# Editing an antibody against a VapC family toxin

The target is a type II toxin-antitoxin system VapC family toxin from Spirosomataceae: MILDTNVYLKFCFEPSEKLEQLISQNALFAPSLLRFEVVNILRKYHFFKNVSLELVQAYEKNVFELIEAFVPDDELFTTAKELSFHLNHPIYDCLFLALALETSDIFATYDQKLSVKAASLNIATIDLNDL

The starting antibody Fv, with its heavy (H:) and light (L:) chains each numbered sequentially: VH: QVQLVQSGAEVKKPGASVKVSCKASGYTFTSYKISWVRQAPGQGLEWMGVIWPKGKTSYAQKLQGRVTMTTDTSTSTAYMELRSLRSDDTAVYYCARLTQFGLDVWGQGTTVTVSS VL: DIQMTQSPSSLSASVGDRVTITCRASEDINKVLSWYQQKPGKAPKLLIYAASSLQTGVPSRFSGSGSGTDFTLTISSLQPEDFATYYCQQQLYGTTFGQGTKLEIK

Predicted structure:
């Protein structure tokens, strides 16, 4: 299963029983980009939301431990670029879509706009707002 | 044409092991998961587990500790080994390609008979 | 663990009949449900994926519906080749098959 970055962070800050069940019963894969996005978002929480550095480091570790394997961005780049221009959508999100296509996996997100775009590519997509 | 071809029927004694092969052709083997499903005589389908192309596995809890699934990407072949066989392991064993859309391509099945 | 319960366990029908088979999930599985047909001595065949999408090569008399916990497979006008066992399967929370529904000639 492929989760976008904000799903992992929502699991850290606002865990739910449904999200825990989904994560525990699936193998999770991510583009290597995810690591940079997680750290950047956690940095903002530290400086702008007064989250301690110790908690930031714990959340970073917890997110990375959920992920079965990181797929190098270079392996996804050509497909992600094609998707970015086809969908008129930022390439960073398109790395996640490219991975879903390459692994023939379900893509899950809270982003309804991205969900609609993923479905247009015949990616099996779960809008997590509907769970 | 996408195809999964399994190894032949096997007769085993209780306590033995069996290893079934599943050779894929007509698609990019490393892009799809392989799931194993068995069916005892006159019974329904029982999911056994799944293997991702890079070797991650997830097994049915009932079979945890007795089953091992592997792949050989150089030959596009998946393997399922079931150890410590019992008479209730008598079944047809299927490999199938697992996608986000379900099990879209199935092997022909391998009959494993466990008898004393 | 997700339980998948099919109804009925078996039914008899005649060629030309409209047939409905139901599948109930123990928890909300969204639309991540597939239907399979299996004839005696053969491997199962994928019919429907994502609750309602028809697999390539499957006749249009087959249709699927539902979301959440309640799902339905419908055969609009039963043909002789449709006598088989039908299975539902979820893959949102691991993988679970229903127990099967045997469709027999009346």
């Amino acid at each position: 299963m492929i989760l976008d970055t904000n799903v992992y962070l929502k699991f850290c800050f606002e865990p739910s029983e449904k999200l825990e069940q989904l994560i525990s019963q699936n193998a999770l894969f991510a583009p290597s980009l995810l690591r940079f996005e997680v750290v950047n978002i956690l940095r903002k929480y530290h400086f702008f939301k007064n989250v301690s550095l110790e908690l930031v480091q714990a959340y970073e570790k917890n997110v990375f431990e959920l992920i079965e394997a990181f797929v190098p961005d270079d392996e996804l780049f050509t497909t992600a670029k094609e998707l970015s221009f086809h969908l008129n959508h930022p390439i960073y999100d398109c790395l996640f879509l490219a991975l879903a296509l390459e692994t023939s996996d379900i893509f899950a997100t809270y982003d309804q706009k991205l969900s609609v775009k993923a479905a247009s590519l015949n990616i099996a997509t779960i809008d997590l707002n509907d769970l | 044409q996408v195809q999964l071809v399994q190894s032949g029927a096997e007769v085993k004694k209780p306590g033995a092991s069996v290893k079934v092969s599943c050779k894929a052709s007509g698609y990019t083997f490393t892009s799809y998961k392989i799931s194993w499903v068995r069916q005892a005589p006159g019974q329904g389908l029982e999911w056994m587990g799944v293997i991702w192309p890079k070797g991650k596995t997830s097994y049915a809890q009932k079979l945890q500790g007795r089953v091992t699934m592997t792949t050989d990407t150089s030959t596009s072949t998946a393997y399922m080994e079931l150890r410590s066989l019992r008479s209730d392991d008598t079944a047809v064993y299927y490999c199938a390609r697992l996608t986000q859309f379900g099990l879209d391509v199935w092997g022909q099945g391998t009959t494993v008979t466990v008898s004393s | 663990d997700i339980q998948m319960t099919q109804s009925p366990s078996s039914l008899s029908a005649s060629v030309g009949d409209r047939v409905t088979i139901t599948c109930r999930a123990s928890e909300d599985i969204n639309k991540v449900l597939s239907w399979y047909q299996q004839k005696p001595g053969k491997a199962p065949k994928l019919l429907i994926y994502a609750a309602s999408s028809l697999q390539t090569g499957v006749p249009s008399r087959f249709s699927g519906s539902g979301s959440g916990t309640d799902f339905t497979l419908t055969i609009s006008s039963l043909q002789p080749e449709d006598f088989a066992t039908y299975y539902c399967q979820q893959q949102l929370y691991g993988t679970t098959f229903g127990q099967g529904t045997k469709l027999e000639i009346k």

All structures and binding effects here are computed predictions, not measurements.

## L:Asp28Asn

L:Asp28, in CDR-L1, only grazes the target's Lys18, Asp130 and Leu131. What does a neutral amide do here?

Prediction: The edit is predicted to be helpful and enters the parent sequence. L:Asn28 hydrogen-bonds to the Asp130 backbone, and H:Phe101 gains packing on target Ala124. Unlike aspartate, asparagine can donate a hydrogen bond and avoids repelling Asp130, which may explain the gain.

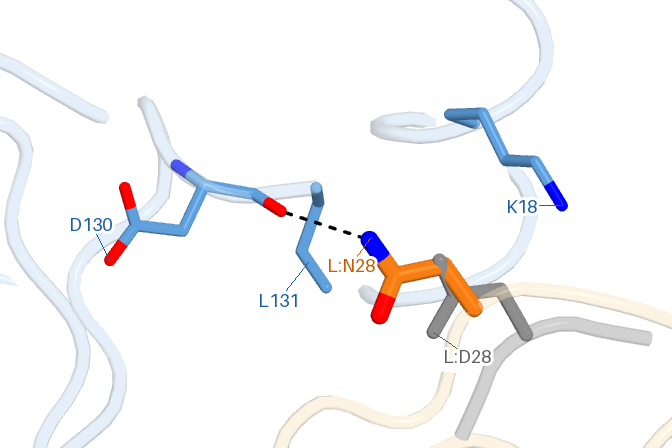
L:Asp28Asn beside Lys18, Asp130 and Leu131, with the old side chain gray, the new one orange and target residues blue. The close-ups each come from a single predicted structure, whose polar contacts are dashed; a bond that most other predictions lack is treated as absent in the text.

## H:Trp52Tyr + L:Val32Phe

H:Trp52 (CDR-H2) rests on target Ala27 and Phe29, and L:Val32 (CDR-L1) on Ile126. How does this pair fare?

Prediction: The mutant outperforms in silico and becomes the parent sequence. H:Tyr52 keeps both contacts, while L:Phe32 adds Ile106. Fuller hydrophobic coverage is a plausible reason, though neither edit is tested alone.

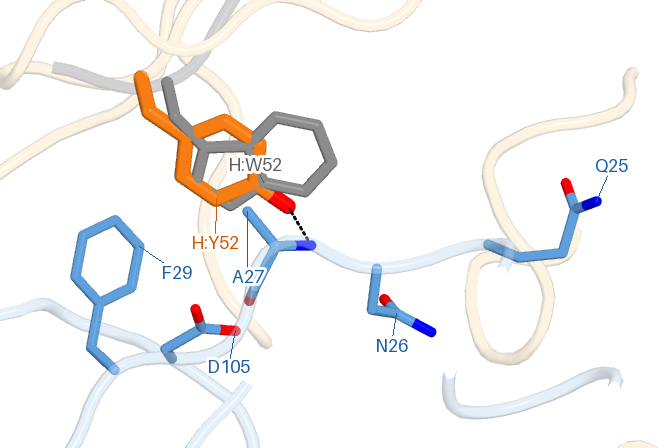
H:Trp52Tyr near target Ala27 and Phe29.

## H:Tyr52Leu + L:Asn28Pro

H:Tyr52 covers target Ala27 and Phe29, and L:Asn28 bonds to the Asp130 backbone. What follows from two aliphatic replacements?

Prediction: The predicted effect is strongly negative, with no reliable bound structure. Leucine lacks the ring and proline cannot donate the hydrogen bond; either could matter.

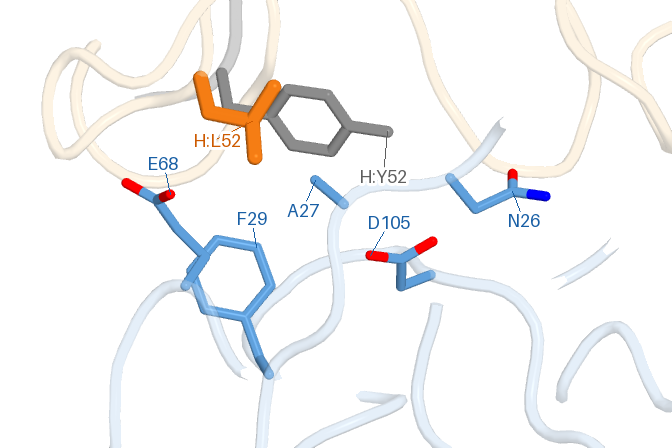
H:Tyr52Leu near target Ala27 and Phe29.

## H:Gln100Arg + L:Asn28Asp

H:Gln100 (CDR-H3) pairs backbones with target Ser104 and lies against Asp105 and Ala124. L:Asn28 bonds to Asp130. What if both become charged?

Prediction: The mutant underperforms badly in silico and cannot be placed confidently. The edit at L:28 undoes an earlier gain, and arginine may crowd its site.

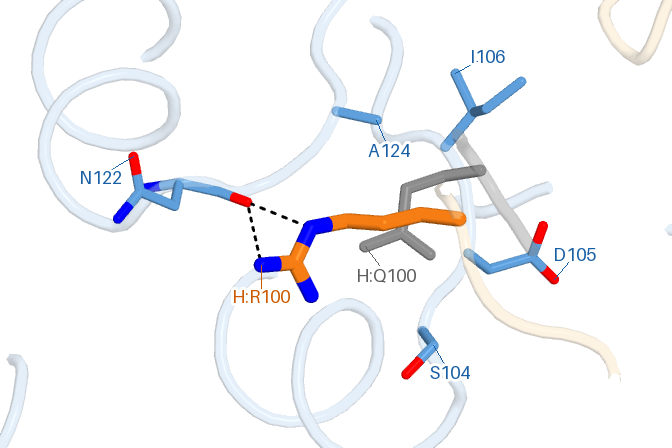
H:Gln100Arg near target Ser104, Asp105 and Ala124.

## H:Tyr32Pro + H:Thr99Gly

H:Tyr32 (CDR-H1) leans on target Ser104, which H:Thr99 (CDR-H3) only brushes. Do smaller residues suit this spot?

Prediction: The pair is predicted to be harmful. H:Gly99 still brushes Ser104, but H:Pro32 makes no lasting contact, suggesting that the aromatic ring is missed.

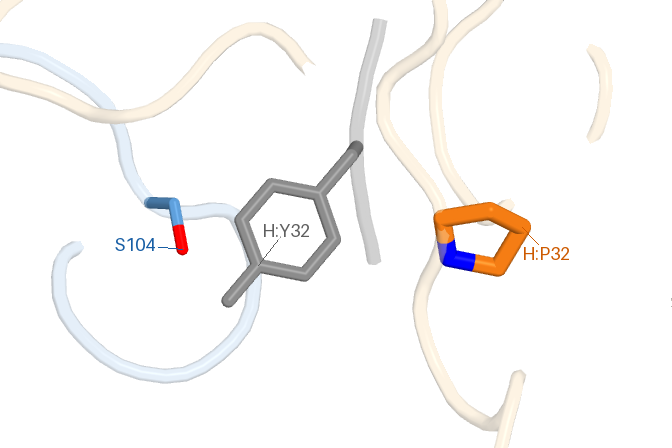
H:Tyr32Pro near target Ser104.

## H:Tyr52His + H:Phe101Val

H:Tyr52 sits on target Ala27 and Phe29, and H:Phe101 (CDR-H3) on Asn122 and Ala124. What happens when both shrink?

Prediction: The mutant is predicted to be very harmful. H:His52 retains only Phe29, and H:Val101 has no stable contact. Both probably reach too little of the surface.

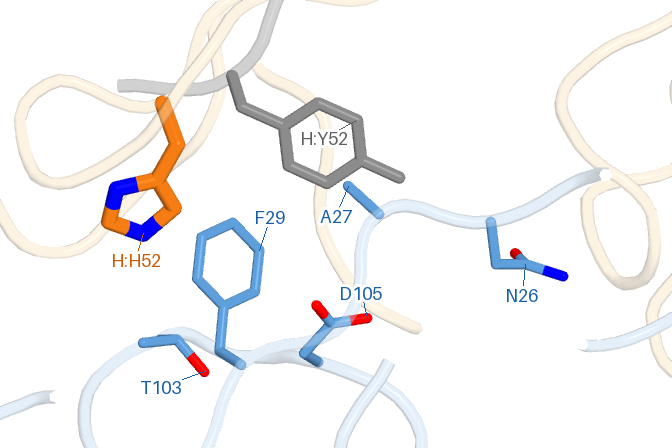
H:Tyr52His near target Ala27 and Phe29.

## H:Ser31Glu + L:Phe32Met

H:Ser31 (CDR-H1) skims target Glu102, Thr103 and Ser104, while L:Phe32 covers Ile106 and Ile126. How do an acid and a flexible chain compare?

Prediction: The predicted effect is negative. H:Glu31 skims only Glu102 and Thr103, whereas L:Met32 keeps both isoleucines and adds Ala124. The contacts explain little; repulsion from Glu102 or loss of the rigid ring may contribute.

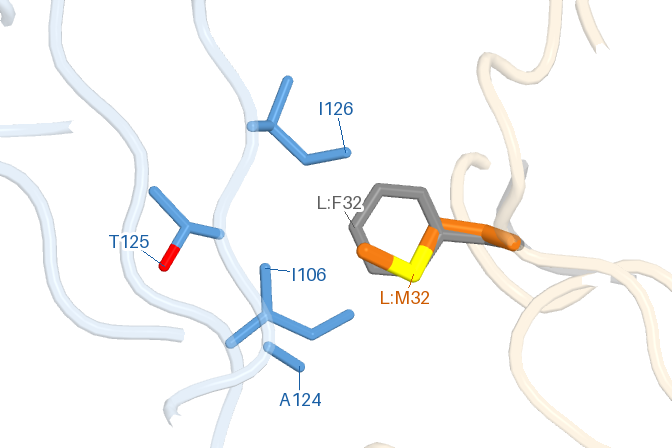
L:Phe32Met near target Ile106, Ala124 and Ile126.

## H:Ser31Arg + L:Asn28Leu

H:Ser31 lies loosely by target Glu102, and L:Asn28 bonds to the Asp130 backbone. What do a base and a hydrophobe bring?

Prediction: This mutant greatly underperforms in silico. H:Arg31 forms no salt bridge, and L:Leu28 merely grazes Lys18. Packing of H:Phe101 on Ala124 and L:Asn30 on Ile126 also disappears, perhaps because the lost hydrogen bond steadied the interface.

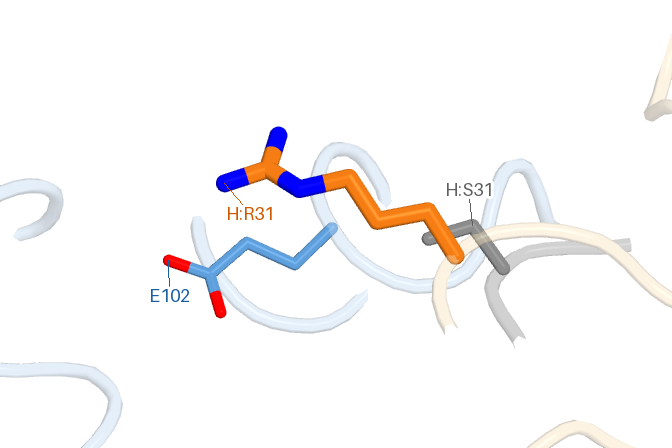
H:Ser31Arg near target Glu102.

## L:Phe32Tyr + L:Leu92Lys

L:Phe32 contacts target Ile106 and Ile126. L:Leu92 (CDR-L3) touches Leu22, and its backbone bonds to Asn26. What does added polarity do?

Prediction: The predicted effect is sharply negative, and the binding mode becomes uncertain. Burying a hydroxyl or a charge among hydrophobic residues is probably costly.

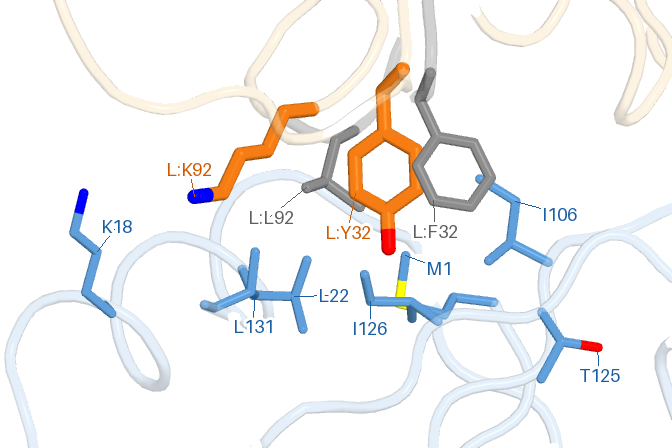
L:Phe32Tyr + L:Leu92Lys, overlaid on the parent sequence's pose, near target Leu22, Ile106 and Ile126.

## H:Tyr52Ala + H:Phe101Ile

H:Tyr52 meets target Ala27 and Phe29, and H:Phe101 meets Asn122 and Ala124. How do nonaromatic hydrophobes perform?

Prediction: They are predicted to be highly harmful together. H:Ala52 keeps only Phe29, and H:Ile101 loses steady contact. H:Gln100 gains hydrogen bonds to the Asn122 and Ala124 backbones, apparently too little to replace the rings.

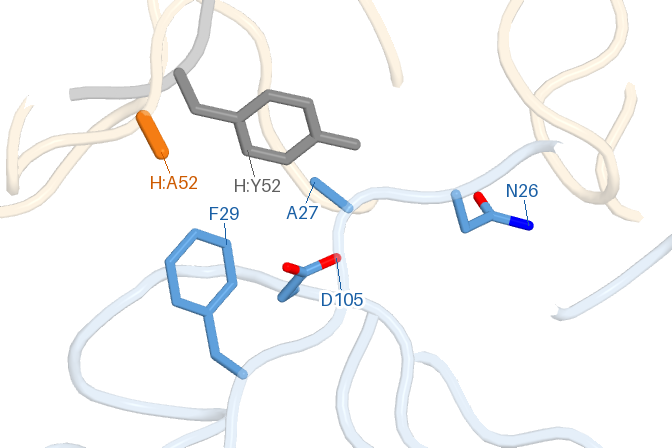
H:Tyr52Ala near target Ala27 and Phe29.

## L:Glu27Asp + L:Leu92Glu

L:Glu27 (CDR-L1) forms a salt bridge with target Lys18, while L:Leu92 contacts Leu22 and Asn26. What results from this acidic pair?

Prediction: The mutant severely underperforms in silico, yielding no dependable complex. Aspartate may fall short of Lys18, and glutamate puts a charge on a hydrophobic patch.

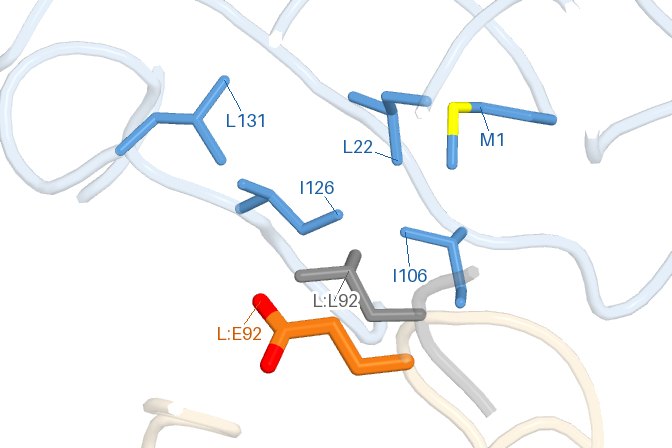
L:Leu92Glu near target Leu22 and Ile126.

## H:Tyr52Arg + L:Phe32Ile

H:Tyr52 spans target Ala27 and Phe29, and L:Phe32 spans Ile106 and Ile126. How do a long base and a branched hydrophobe compare?

Prediction: The predicted effect is heavily negative. H:Arg52 keeps only Phe29 and L:Ile32 only Ile126, although H:Thr99 now presses on Ser104. Reduced coverage of both patches is the likely cost.

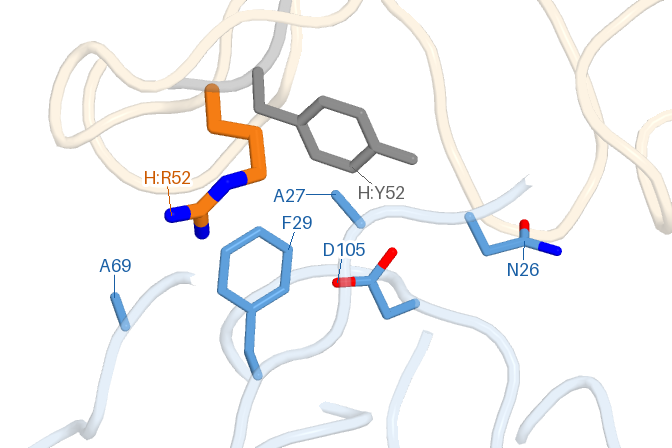
H:Tyr52Arg near target Ala27 and Phe29.

## H:Tyr32Phe + H:Thr99Gly

H:Tyr32 rests against target Ser104, with H:Thr99 barely in reach of it. What does trimming both do?

Prediction: The pair is predicted to be helpful and joins the parent sequence. Both Ser104 contacts persist, and H:Ser31 gains a hydrogen bond to the Glu102 backbone. The earlier proline mutant also carries H:Gly99, so phenylalanine suits H:32 better than proline. Which of the present edits drives the gain is unresolved.

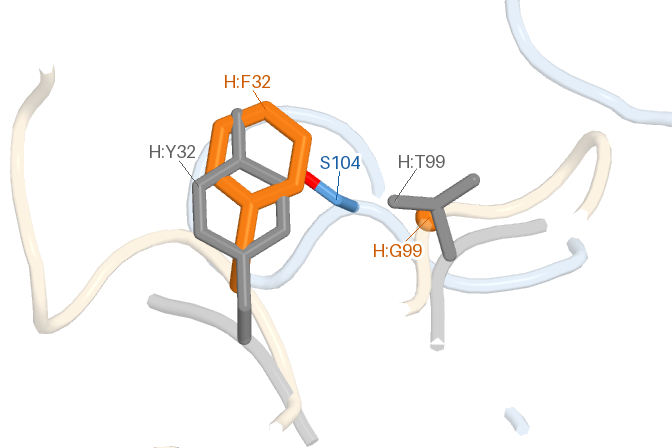
H:Tyr32Phe + H:Thr99Gly near target Ser104.

## H:Leu98Val + L:Leu92His

H:Leu98 (CDR-H3) has no regular target contact. L:Leu92 lies on target Leu22 and Ile126 and bonds to Asn26. What follows from replacing both leucines?

Prediction: The mutant underperforms by a wide margin in silico, with no trustworthy placement. Histidine may be too polar for this patch, or valine may alter the loop's shape.

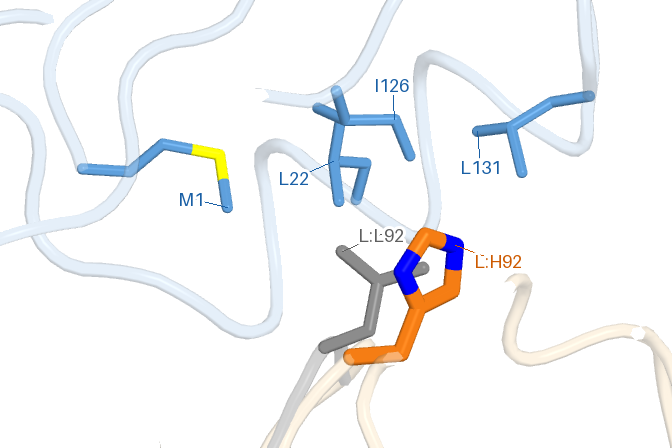
L:Leu92His, overlaid on the parent sequence's pose, near target Leu22 and Ile126.

## H:Pro53Lys

H:Pro53 (CDR-H2) makes no sustained contact with the target. What does lysine change?

Prediction: The edit is predicted to be very harmful. H:Lys53 gains a salt bridge to target Glu102 and packs against Thr103, but H:Ser31 loses its Glu102 bond and H:Phe101 leaves Asn122. Proline may hold the loop in a shape worth more than the new contacts.

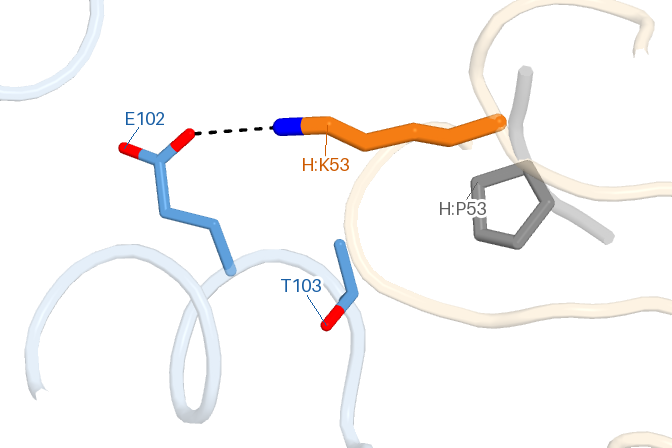
H:Pro53Lys near target Glu102 and Thr103.

## L:Glu27Thr + L:Tyr93Phe

In the current parent sequence, L:Glu27 only grazes target Gln21, while L:Tyr93 (CDR-L3) lies along helical Gln21, Leu22 and Gln25. What if a charge and a phenolic hydroxyl go?

Prediction: The predicted effect is positive, and both edits are kept. L:Thr27 hydrogen-bonds to Lys18, L:Phe93 adds Lys18 and Leu131, and L:Phe32 gains Thr125. The less polar ring may settle closer, though the credit cannot be divided.

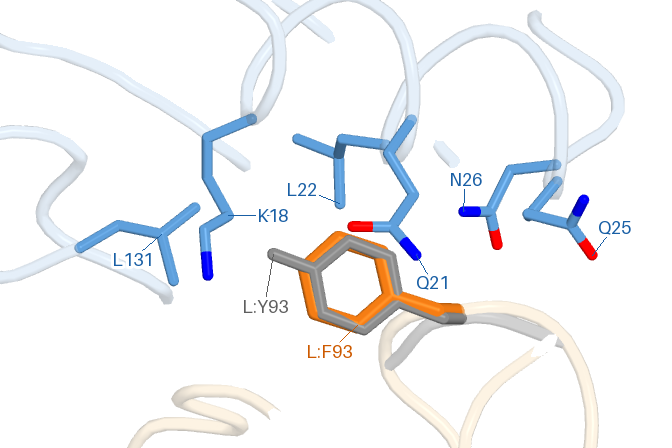
L:Tyr93Phe near target Lys18, Gln21, Leu22, Gln25 and Leu131.

## The resulting design

The best design carries H:Tyr32Phe + H:Trp52Tyr + H:Thr99Gly + L:Glu27Thr + L:Asp28Asn + L:Val32Phe + L:Tyr93Phe. It far outperforms the start in silico, with a confidently modelled interface: VH: QVQLVQSGAEVKKPGASVKVSCKASGYTFTSFKISWVRQAPGQGLEWMGVIYPKGKTSYAQKLQGRVTMTTDTSTSTAYMELRSLRSDDTAVYYCARLGQFGLDVWGQGTTVTVSS VL: DIQMTQSPSSLSASVGDRVTITCRASTNINKFLSWYQQKPGKAPKLLIYAASSLQTGVPSRFSGSGSGTDFTLTISSLQPEDFATYYCQQQLFGTTFGQGTKLEIK

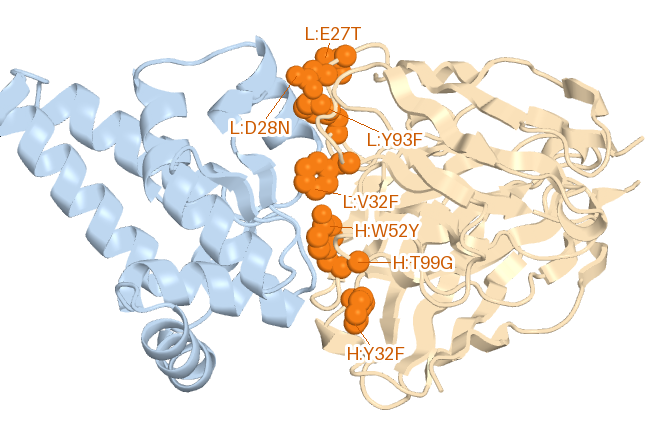
The whole final complex, with the target pale blue, the binder pale orange and side chains that differ from the start as orange spheres.

## What this target wants

The predictions favor aromatic rings on several target patches: H:Tyr52 on Ala27 and Phe29, H:Phe32 on Ser104, H:Phe101 on Asn122 and Ala124, L:Phe32 on Ile106 and Ile126, and L:Phe93 along the helix around Leu22. Hydrophobic L:Leu92 bridges Leu22 and Ile126.

Neutral polar residues supply hydrogen bonds: L:Asn28 to the Asp130 backbone, H:Ser31 to the Glu102 backbone, L:Thr27 to Lys18, and H:Gln100 through its backbone to Ser104. The salt bridge from H:Lys33 to Asp105 is present at both start and finish, but is never tested.

The predictions disfavor losing these rings, placing polar or charged residues at L:92, charging H:31 or H:100, replacing L:Asn28, and trading H:Pro53 for lysine, even for a salt bridge. Most of this evidence comes from paired edits, so it is firmest for L:28 and H:53, where single edits are tested.